# Substitutions in a minibinder against a bacterial MerR-like DNA binding protein

Target sequence: MTSDATSTAPSYPLAELCVLADLPPRTVRYYVQIGLVDRPEGETRAARYGSRHLEQLLQIKKWTAAGLALDRIRELLHGAAPPPVPRTRAVGSVEVRSHLLVADGVEVVIEPGRAGLSPQQARRFIQGVMAAYQQITQEAEPAHPPPPTPPSERSK

Starting 90-residue binder: QDDDDDDLKDVRVTVRDYGGDGEVKTKEVQMSGDPYYVLANVNKRRNTLVLLLKDERGESRVLQFPTKSSLRIEVDIVSDSGENLRITIR

Modelled complex:
Amino acid sequence: MTSDATSTAPSYPLAELCVLADLPPRTVRYYVQIGLVDRPEGETRAARYGSRHLEQLLQIKKWTAAGLALDRIRELLHGAAPPPVPRTRAVGSVEVRSHLLVADGVEVVIEPGRAGLSPQQARRFIQGVMAAYQQITQEAEPAHPPPPTPPSERSK
Amino acid sequence: QDDDDDDLKDVRVTVRDYGGDGEVKTKEVQMSGDPYYVLANVNKRRNTLVLLLKDERGESRVLQFPTKSSLRIEVDIVSDSGENLRITIR
Repeated sequence: MTSDATSTAPSYPLAELCVLADLPPRTVRYYVQIGLVDRPEGETRAARYGSRHLEQLLQIKKWTAAGLALDRIRELLHGAAPPPVPRTRAVGSVEVRSHLLVADGVEVVIEPGRAGLSPQQARRFIQGVMAAYQQITQEAEPAHPPPPTPPSERSK
Repeated sequence: QDDDDDDLKDVRVTVRDYGGDGEVKTKEVQMSGDPYYVLANVNKRRNTLVLLLKDERGESRVLQFPTKSSLRIEVDIVSDSGENLRITIR
């Protein structure tokens, strides 16, 4: 697993998947049984899981922690556009926020459990933000060909 | 350009665990694209942070870090193309 930096197919037995996801084996098997998590390769004790199974489990944990019922989570895992979910913040809860750096001094902060974005939607959103940033900064200081600018300083 | 060709990116992941005296742990991995999405889980019983990084091409990498199971963990993910992603766990 850690030795293969270019491979996209790590392979885990159920026991290792459960440790990584911090879930009991009976819970993981239940999620597979009801179709919430994809089936593994192989059968029974030879069953092998990959990063996509871990991803599904981590997403389920995220949305469960946000208070969503499993039926709703099933819809989200199948690519439904999630609506904004009201959030209750309790002291001691784990919050995960993604800080995506667009440029020096410019970040987009997304809370995946609340934003209602699938991974693909988040990618499209960030690409749009970066495109807009590039367009605005290329327009903001229209110029004459720049005379020598200070080498280590960017125009604001 | 032959030494750093193709689509592989060096991605440095730095974890700051403020519950553990601000210890800093760093791992590097190679990915096909810039990471743009991450899932995280803190296992308090095993004192482990698990990260799943997803790049723009849909590939994933899984990393583990020891931690104090604190709610004060900051993760920086920086690619050699300059793309940055930060996670705050609190």

The modelled site combined a helical surface (target Val19, Leu20 and Ser51 to Lys62), a strand (target Gly92 to Leu101) and a further helix bearing target Pro119 and Arg123. All structures and binding outcomes described here were predicted by computation, and none came from an experiment.

Each mutant was compared with the parent sequence, meaning the best design at that point. Substitutions were carried forward only where stated.

## The sheet face and its margins

The first mutant combined L39A, V50Y and N84Q. Binder Leu39 had rested against target Glu55, Leu58 and Gln59, Val50 against target Leu20, and Asn84 lightly against target His99 and Leu100. The variant was predicted to perform worse than the parent sequence. Tyr50 added target Val19 and Gln84 stayed peripheral, but Ala39 only grazed target Leu58, suggesting a cost from lost nonpolar packing.

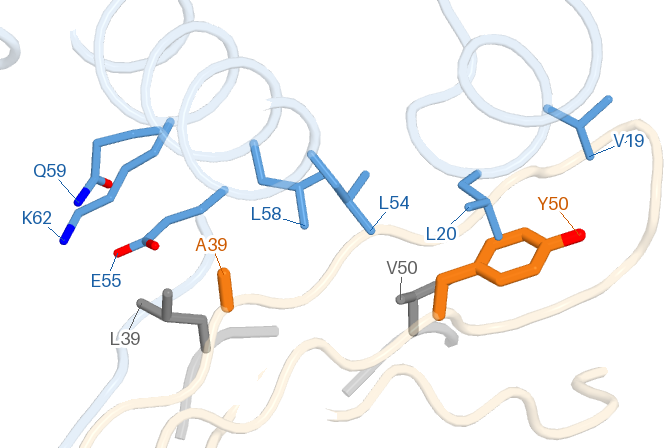
L39A and V50Y (old side chains gray, new orange) with target Val19, Leu20, Glu55, Leu58 and Gln59 (blue). The close-ups each come from a single predicted structure, whose polar contacts are dashed; the description keeps to bonds found in a majority of the models.

E56F and R90Y replaced a glutamate touching target Arg123 and an arginine near the like-charged target Arg89 and Arg97. Versus the parent sequence, the mutant was computed to bind about equally well. Tyr90 hydrogen-bonded to target Gly92, Ser93 and Glu95, while Phe56 lost the target Arg123 contact, so the effects may have offset each other.

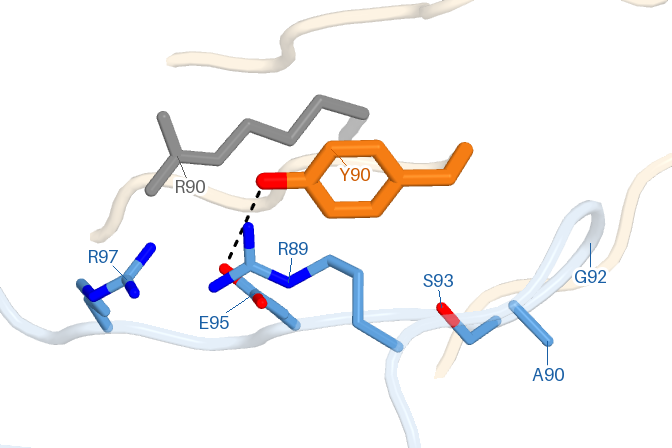
R90Y with target Arg89, Gly92, Ser93, Glu95 and Arg97.

V50I and L52N altered the valine on target Leu20 and the leucine on target Leu54 and Glu55. The variant showed greatly reduced predicted binding. No reliable complex emerged, plausibly because a polar asparagine suited the surface at target Leu54 poorly, although V50I could have contributed.

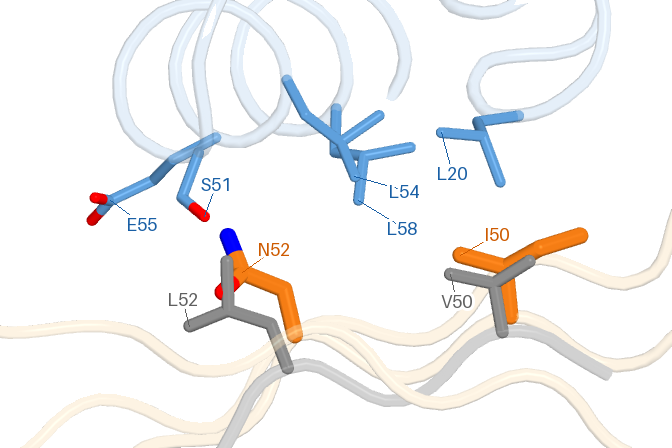
L52N and V50I with target Leu20, Leu54 and Glu55.

L52I, R61H and E83R changed the same leucine and two residues without stable target contacts. Together they were expected to weaken binding severely. The binder could not be placed with confidence. Isoleucine branches nearer the backbone than leucine, so shape may have mattered, but its effect was not isolated.

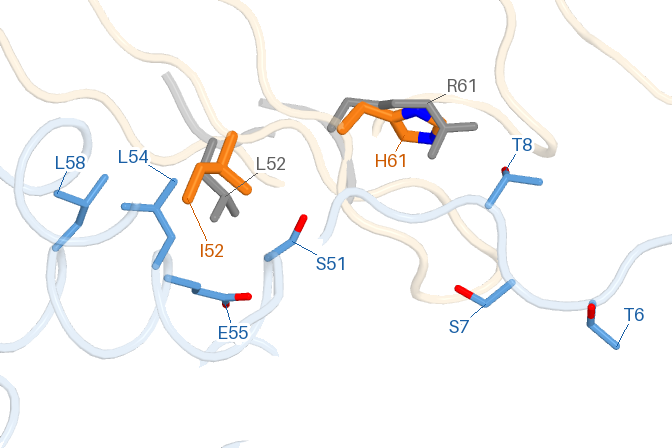
L52I and R61H with target Thr6, Thr8, Leu54 and Glu55.

L39V and R61M replaced the leucine spanning target Glu55, Leu58 and Gln59 and an arginine with no steady partner. Modelled binding trailed that of the parent sequence. Met61 brushed target Thr6, and Val39 kept only target Leu58, probably for lack of reach.

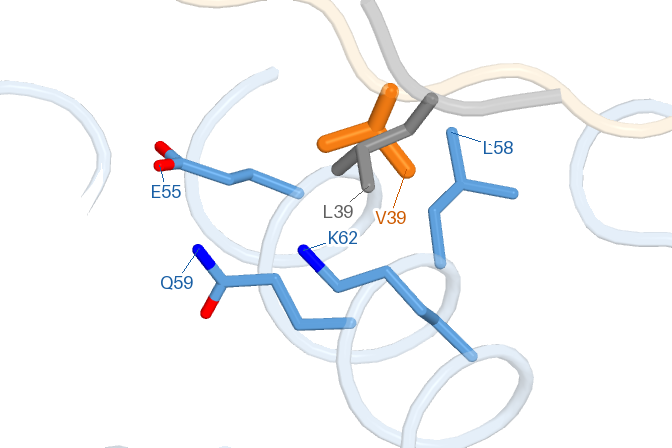
L39V with target Glu55, Leu58, Gln59 and Lys62.

R61Y and Q64R changed that same arginine and the glutamine lying on target Leu20. The prediction was essentially no change in binding. The binder shifted, Tyr61 found no steady partner, and Arg64 added a salt bridge to target Glu16. Such pairs often yield little when water competes for the charges.

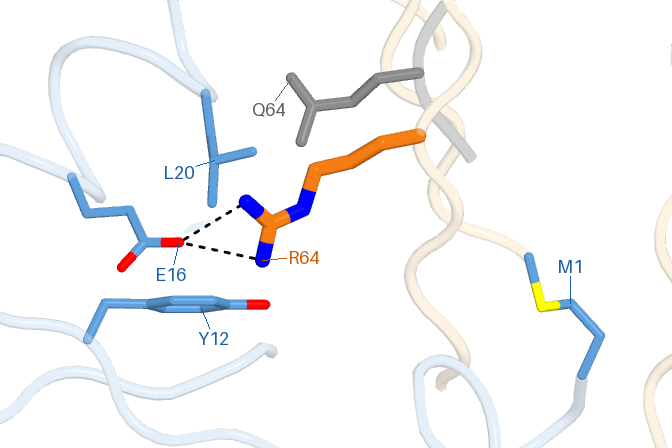
Q64R with target Glu16 and Leu20.

## The edge strand and the helical contacts

V62N and N84L replaced the valine against target Leu54 and the asparagine skimming target His99 and Leu100. The variant was predicted to perform far worse than the parent sequence. Its placement was uncertain, but losing nonpolar cover over target Leu54 was a plausible cause.

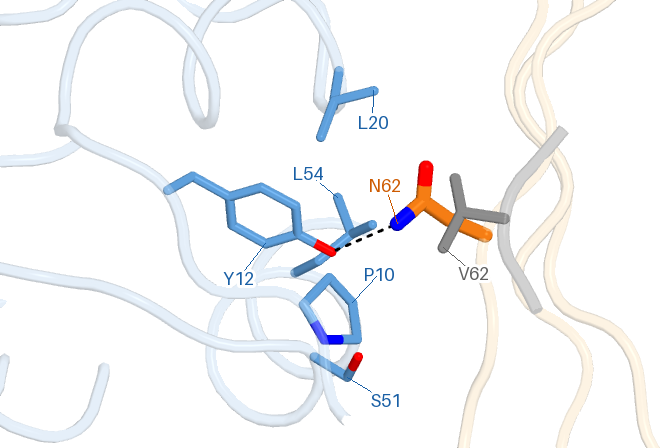
V62N with target Tyr12, Leu20, Ser51 and Leu54.

S60L and N84T altered two marginal contacts, Ser60 near target Ser51 and Glu55, and Asn84 near target His99 and Leu100. Versus the parent sequence, the mutant was computed to bind better, and both substitutions were kept. Leu60 settled against target Ser51 and Glu55, while Thr84 lightly touched target Arg97 to His99. Elsewhere, binder Val38 met target Val96, and binder Arg90 formed a backbone hydrogen bond with target Gly92. Fuller packing probably helped, though neither substitution was tested alone.

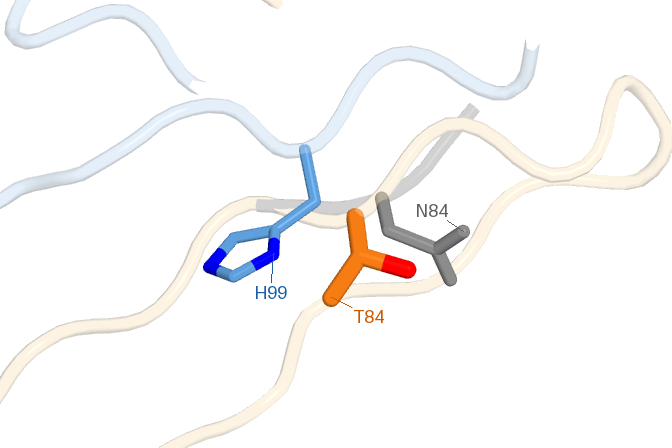
N84T with target His99, the old binder superimposed on the new pose.

Y36F and R61K changed the tyrosine on target Pro119 and the arginine now grazing target Thr8. The variant showed essentially unchanged predicted binding. Phe36 touched target Pro119 and Arg123, and Lys61 made no lasting contact, suggesting that the tyrosine hydroxyl was dispensable.

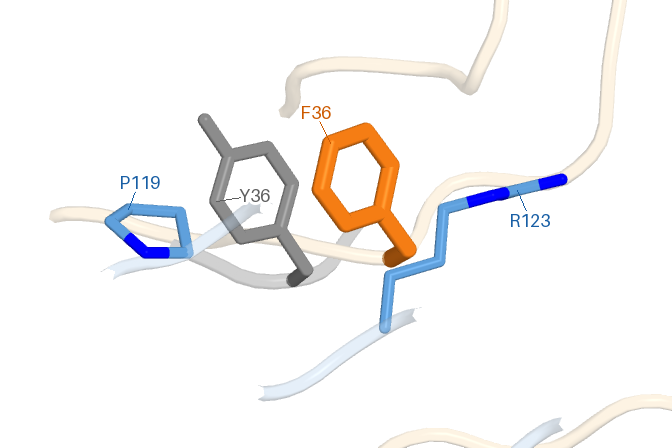
Y36F with target Pro119 and Arg123.

T84K and R86N replaced the loosely engaged threonine and an arginine that lay against target His99 and bonded to the backbone of target Arg97. The pair was expected to improve binding and was carried forward. Asn86 preserved that bond, and Lys84 added a backbone hydrogen bond to target His99. The gain may therefore have reflected longer strand pairing.

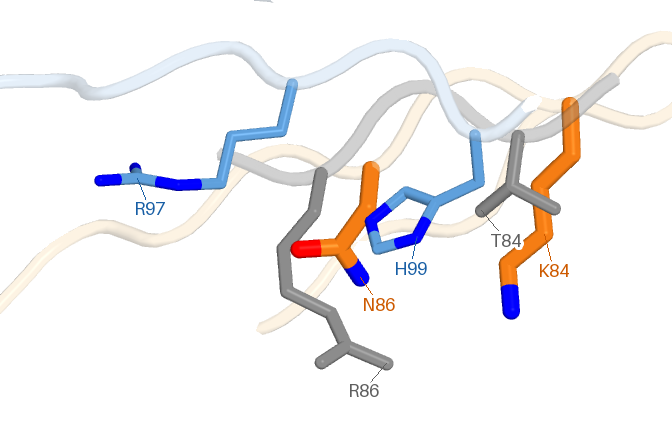
R86N and T84K with target Arg97 and His99.

N43V and I87Y came next. Binder Asn43 had hydrogen-bonded to the backbone of target Val19 and touched target Asp22, while Ile87 lay on target Val96. Modelled binding fell far behind that of the parent sequence. No dependable arrangement was found. Valine could not supply the side-chain hydrogen bond, and tyrosine may have crowded the target strand.

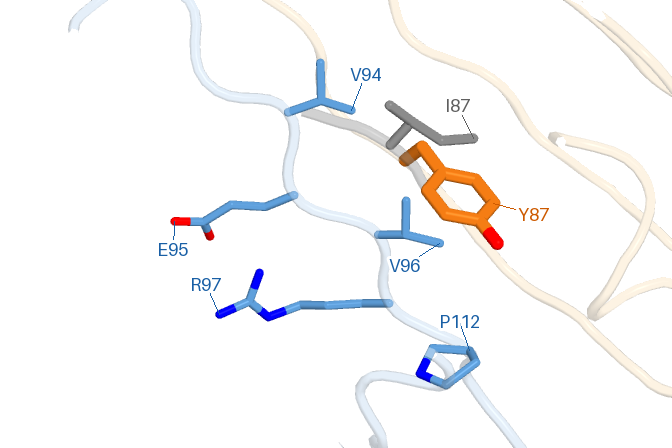
I87Y with target Val94, Val96 and Pro112, the variant superimposed on the pose of the parent sequence.

D34Y, A40E and L52V changed an aspartate paired with target Arg123, an alanine on target Val94 and the leucine on target Leu54 and Glu55. The prediction was a worse binder. In a shifted complex, Tyr34 lost the salt bridge, Glu40 placed a charge against the nonpolar target Val94, and Val52 retained only target Leu54. Any of these could have been responsible.

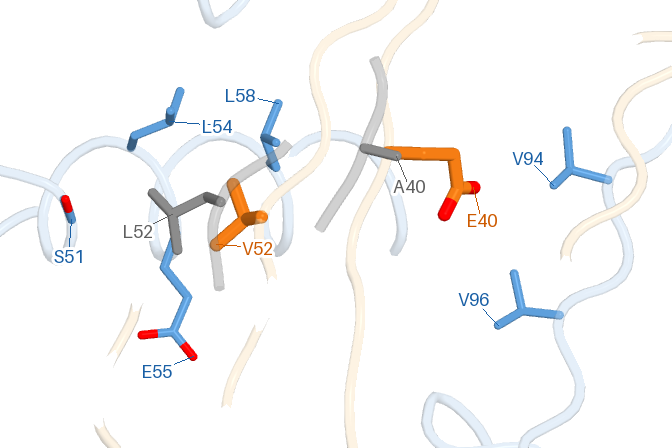
L52V and A40E with target Leu54, Glu55, Val94 and Val96.

L52M, K54E and L60Y altered three neighbors of target Glu55: two leucines that touched it and a lysine that formed a salt bridge with it. The variant was predicted to perform far worse than the parent sequence. No trustworthy bound structure resulted. Repulsion between binder Glu54 and target Glu55 was a likely contributor, perhaps alongside poorer fit of the other two side chains.

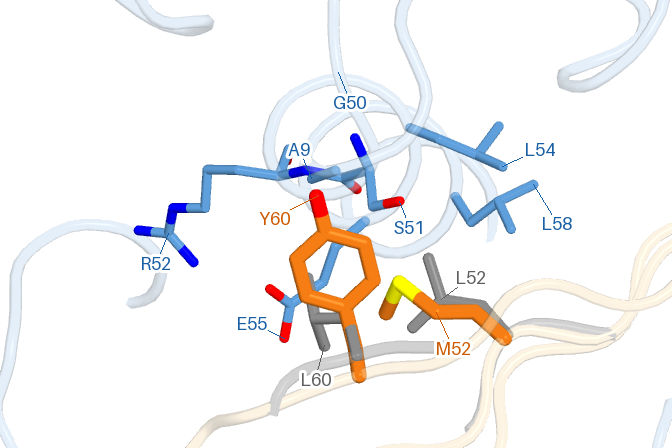
L52M and L60Y with target Ser51, Arg52, Leu54 and Glu55, the variant superimposed on the pose of the parent sequence.

## Around target Pro119 and Glu55

Y37R and R90Q replaced a tyrosine hydrogen-bonded to target Gln59 and an arginine linked to target Gly92 by its backbone and to target Glu95 by its charge. Versus the parent sequence, the mutant was computed to bind about as well. Arg37 only brushed target Pro112 and Gly113, while Gln90 made backbone bonds to target Gly92 and Ser93. Neither original side-chain interaction appeared essential.

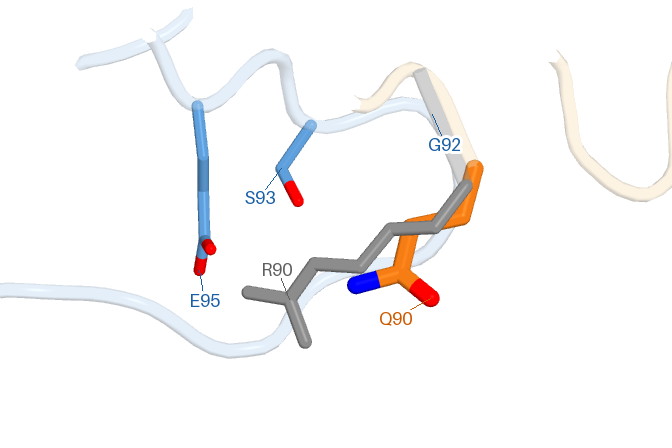
R90Q with target Gly92, Ser93 and Glu95.

Y36I, Y37E and I87V changed residues contacting target Pro119, Gln59 and Val96, respectively. The variant showed improved predicted binding and became the parent sequence. Ile36 lay against target Pro119 and Arg123, Glu37 also met target Pro119, Val87 kept target Val96, and binder Leu39 reached target Lys62. Better packing may have outweighed the approach of Glu37 to the like-charged target Glu55, but the contacts did not single out a cause.

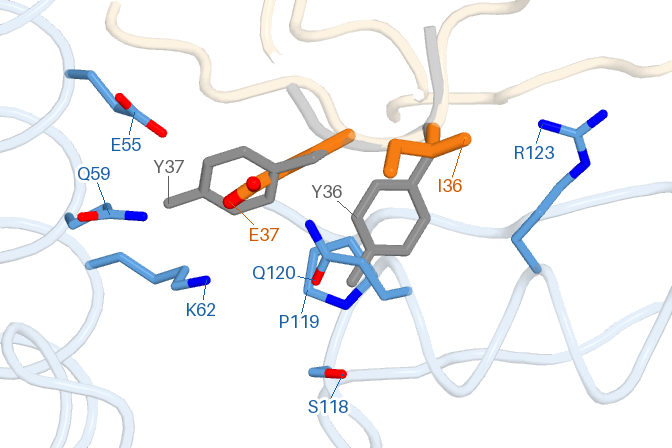
Y37E and Y36I with target Glu55, Gln59, Lys62, Pro119 and Arg123.

I36V, E37Q and L39I altered both residues on target Pro119 and the leucine spanning target Glu55, Leu58, Gln59 and Lys62. They were expected to weaken binding. Val36 and Gln37 stayed on target Pro119, but Val36 lost target Arg123, and Ile39 held only target Leu58. As with alanine and valine at binder position 39, a smaller footprint was a likely factor.

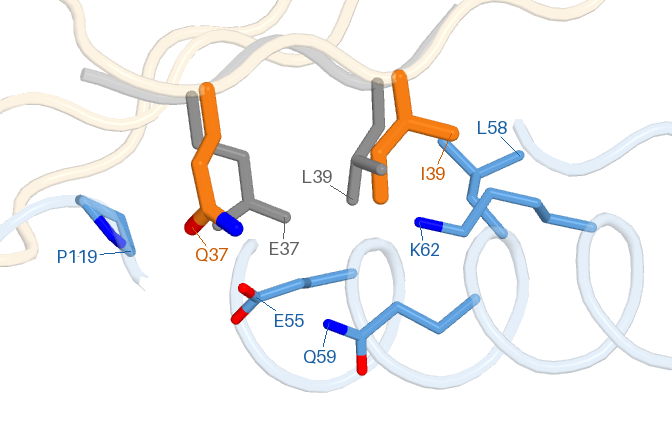
L39I and E37Q with target Glu55, Leu58, Gln59, Lys62 and Pro119.

L60E and K84T replaced the leucine on target Ser51, Arg52 and Glu55 and the lysine paired with target His99. Modelled binding resembled that of the parent sequence. Glu60 hydrogen-bonded to target Ser51 and the backbone of target Arg52, perhaps offsetting repulsion from target Glu55. Thr84 kept the backbone bond to target His99, which thus did not require lysine.

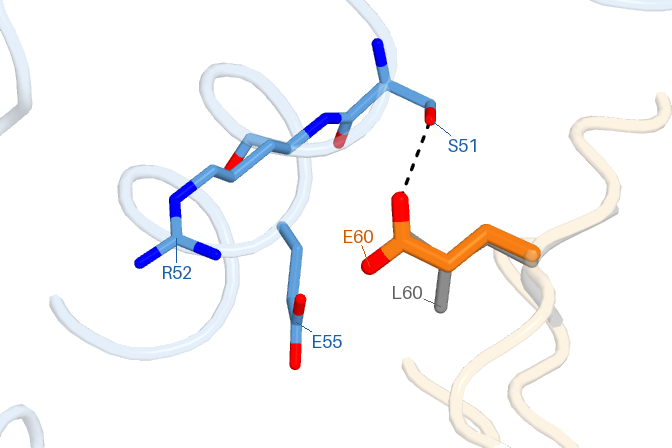
L60E with target Ser51, Arg52 and Glu55.

## The interface as a whole

The best design carried Y36I, Y37E, S60L, N84K, R86N and I87V, and was predicted to bind far better than the starting binder, with a confidently modelled interface.

Final sequence: QDDDDDDLKDVRVTVRDYGGDGEVKTKEVQMSGDPIEVLANVNKRRNTLVLLLKDERGELRVLQFPTKSSLRIEVDIVSDSGEKLNVTIR

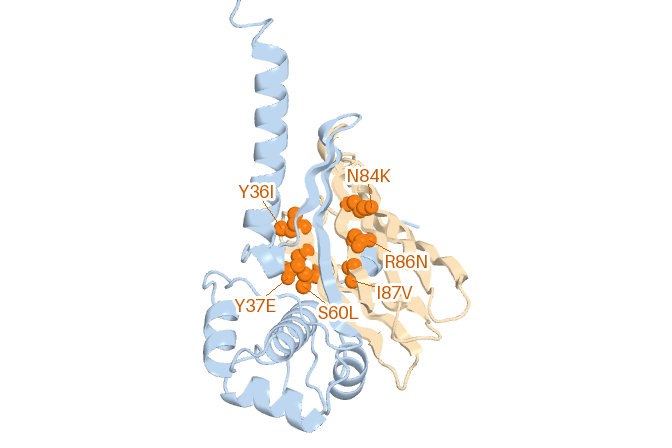
The final complex, with the target pale blue, the binder pale orange and side chains that differ from the start as orange spheres.

The predictions favored a binder with nonpolar side chains against the target helices: Leu39 across target Glu55 to Lys62, Leu52 and Val62 on target Leu54, and Val50 on target Leu20. Around these, binder Lys54 and Asp34 complemented target Glu55 and Arg123, and binder Asn43 bonded to the backbone of target Val19. They also favored backbone pairing of binder residues 84 to 90 with the target strand, a compact aliphatic residue at 87 against target Val96, and a hydrophobic residue at 36 spanning target Pro119 and Arg123. Binder position 60 accepted leucine or glutamate, and positions 61 and 90 tolerated varied chemistry.

The predictions disfavored mutants that replaced binder Leu39 or Leu52, even conservatively, made position 62 polar, made position 54 acidic, or put a bulky ring at 87. Because every mutant carried several substitutions, these preferences for single positions remained inferences.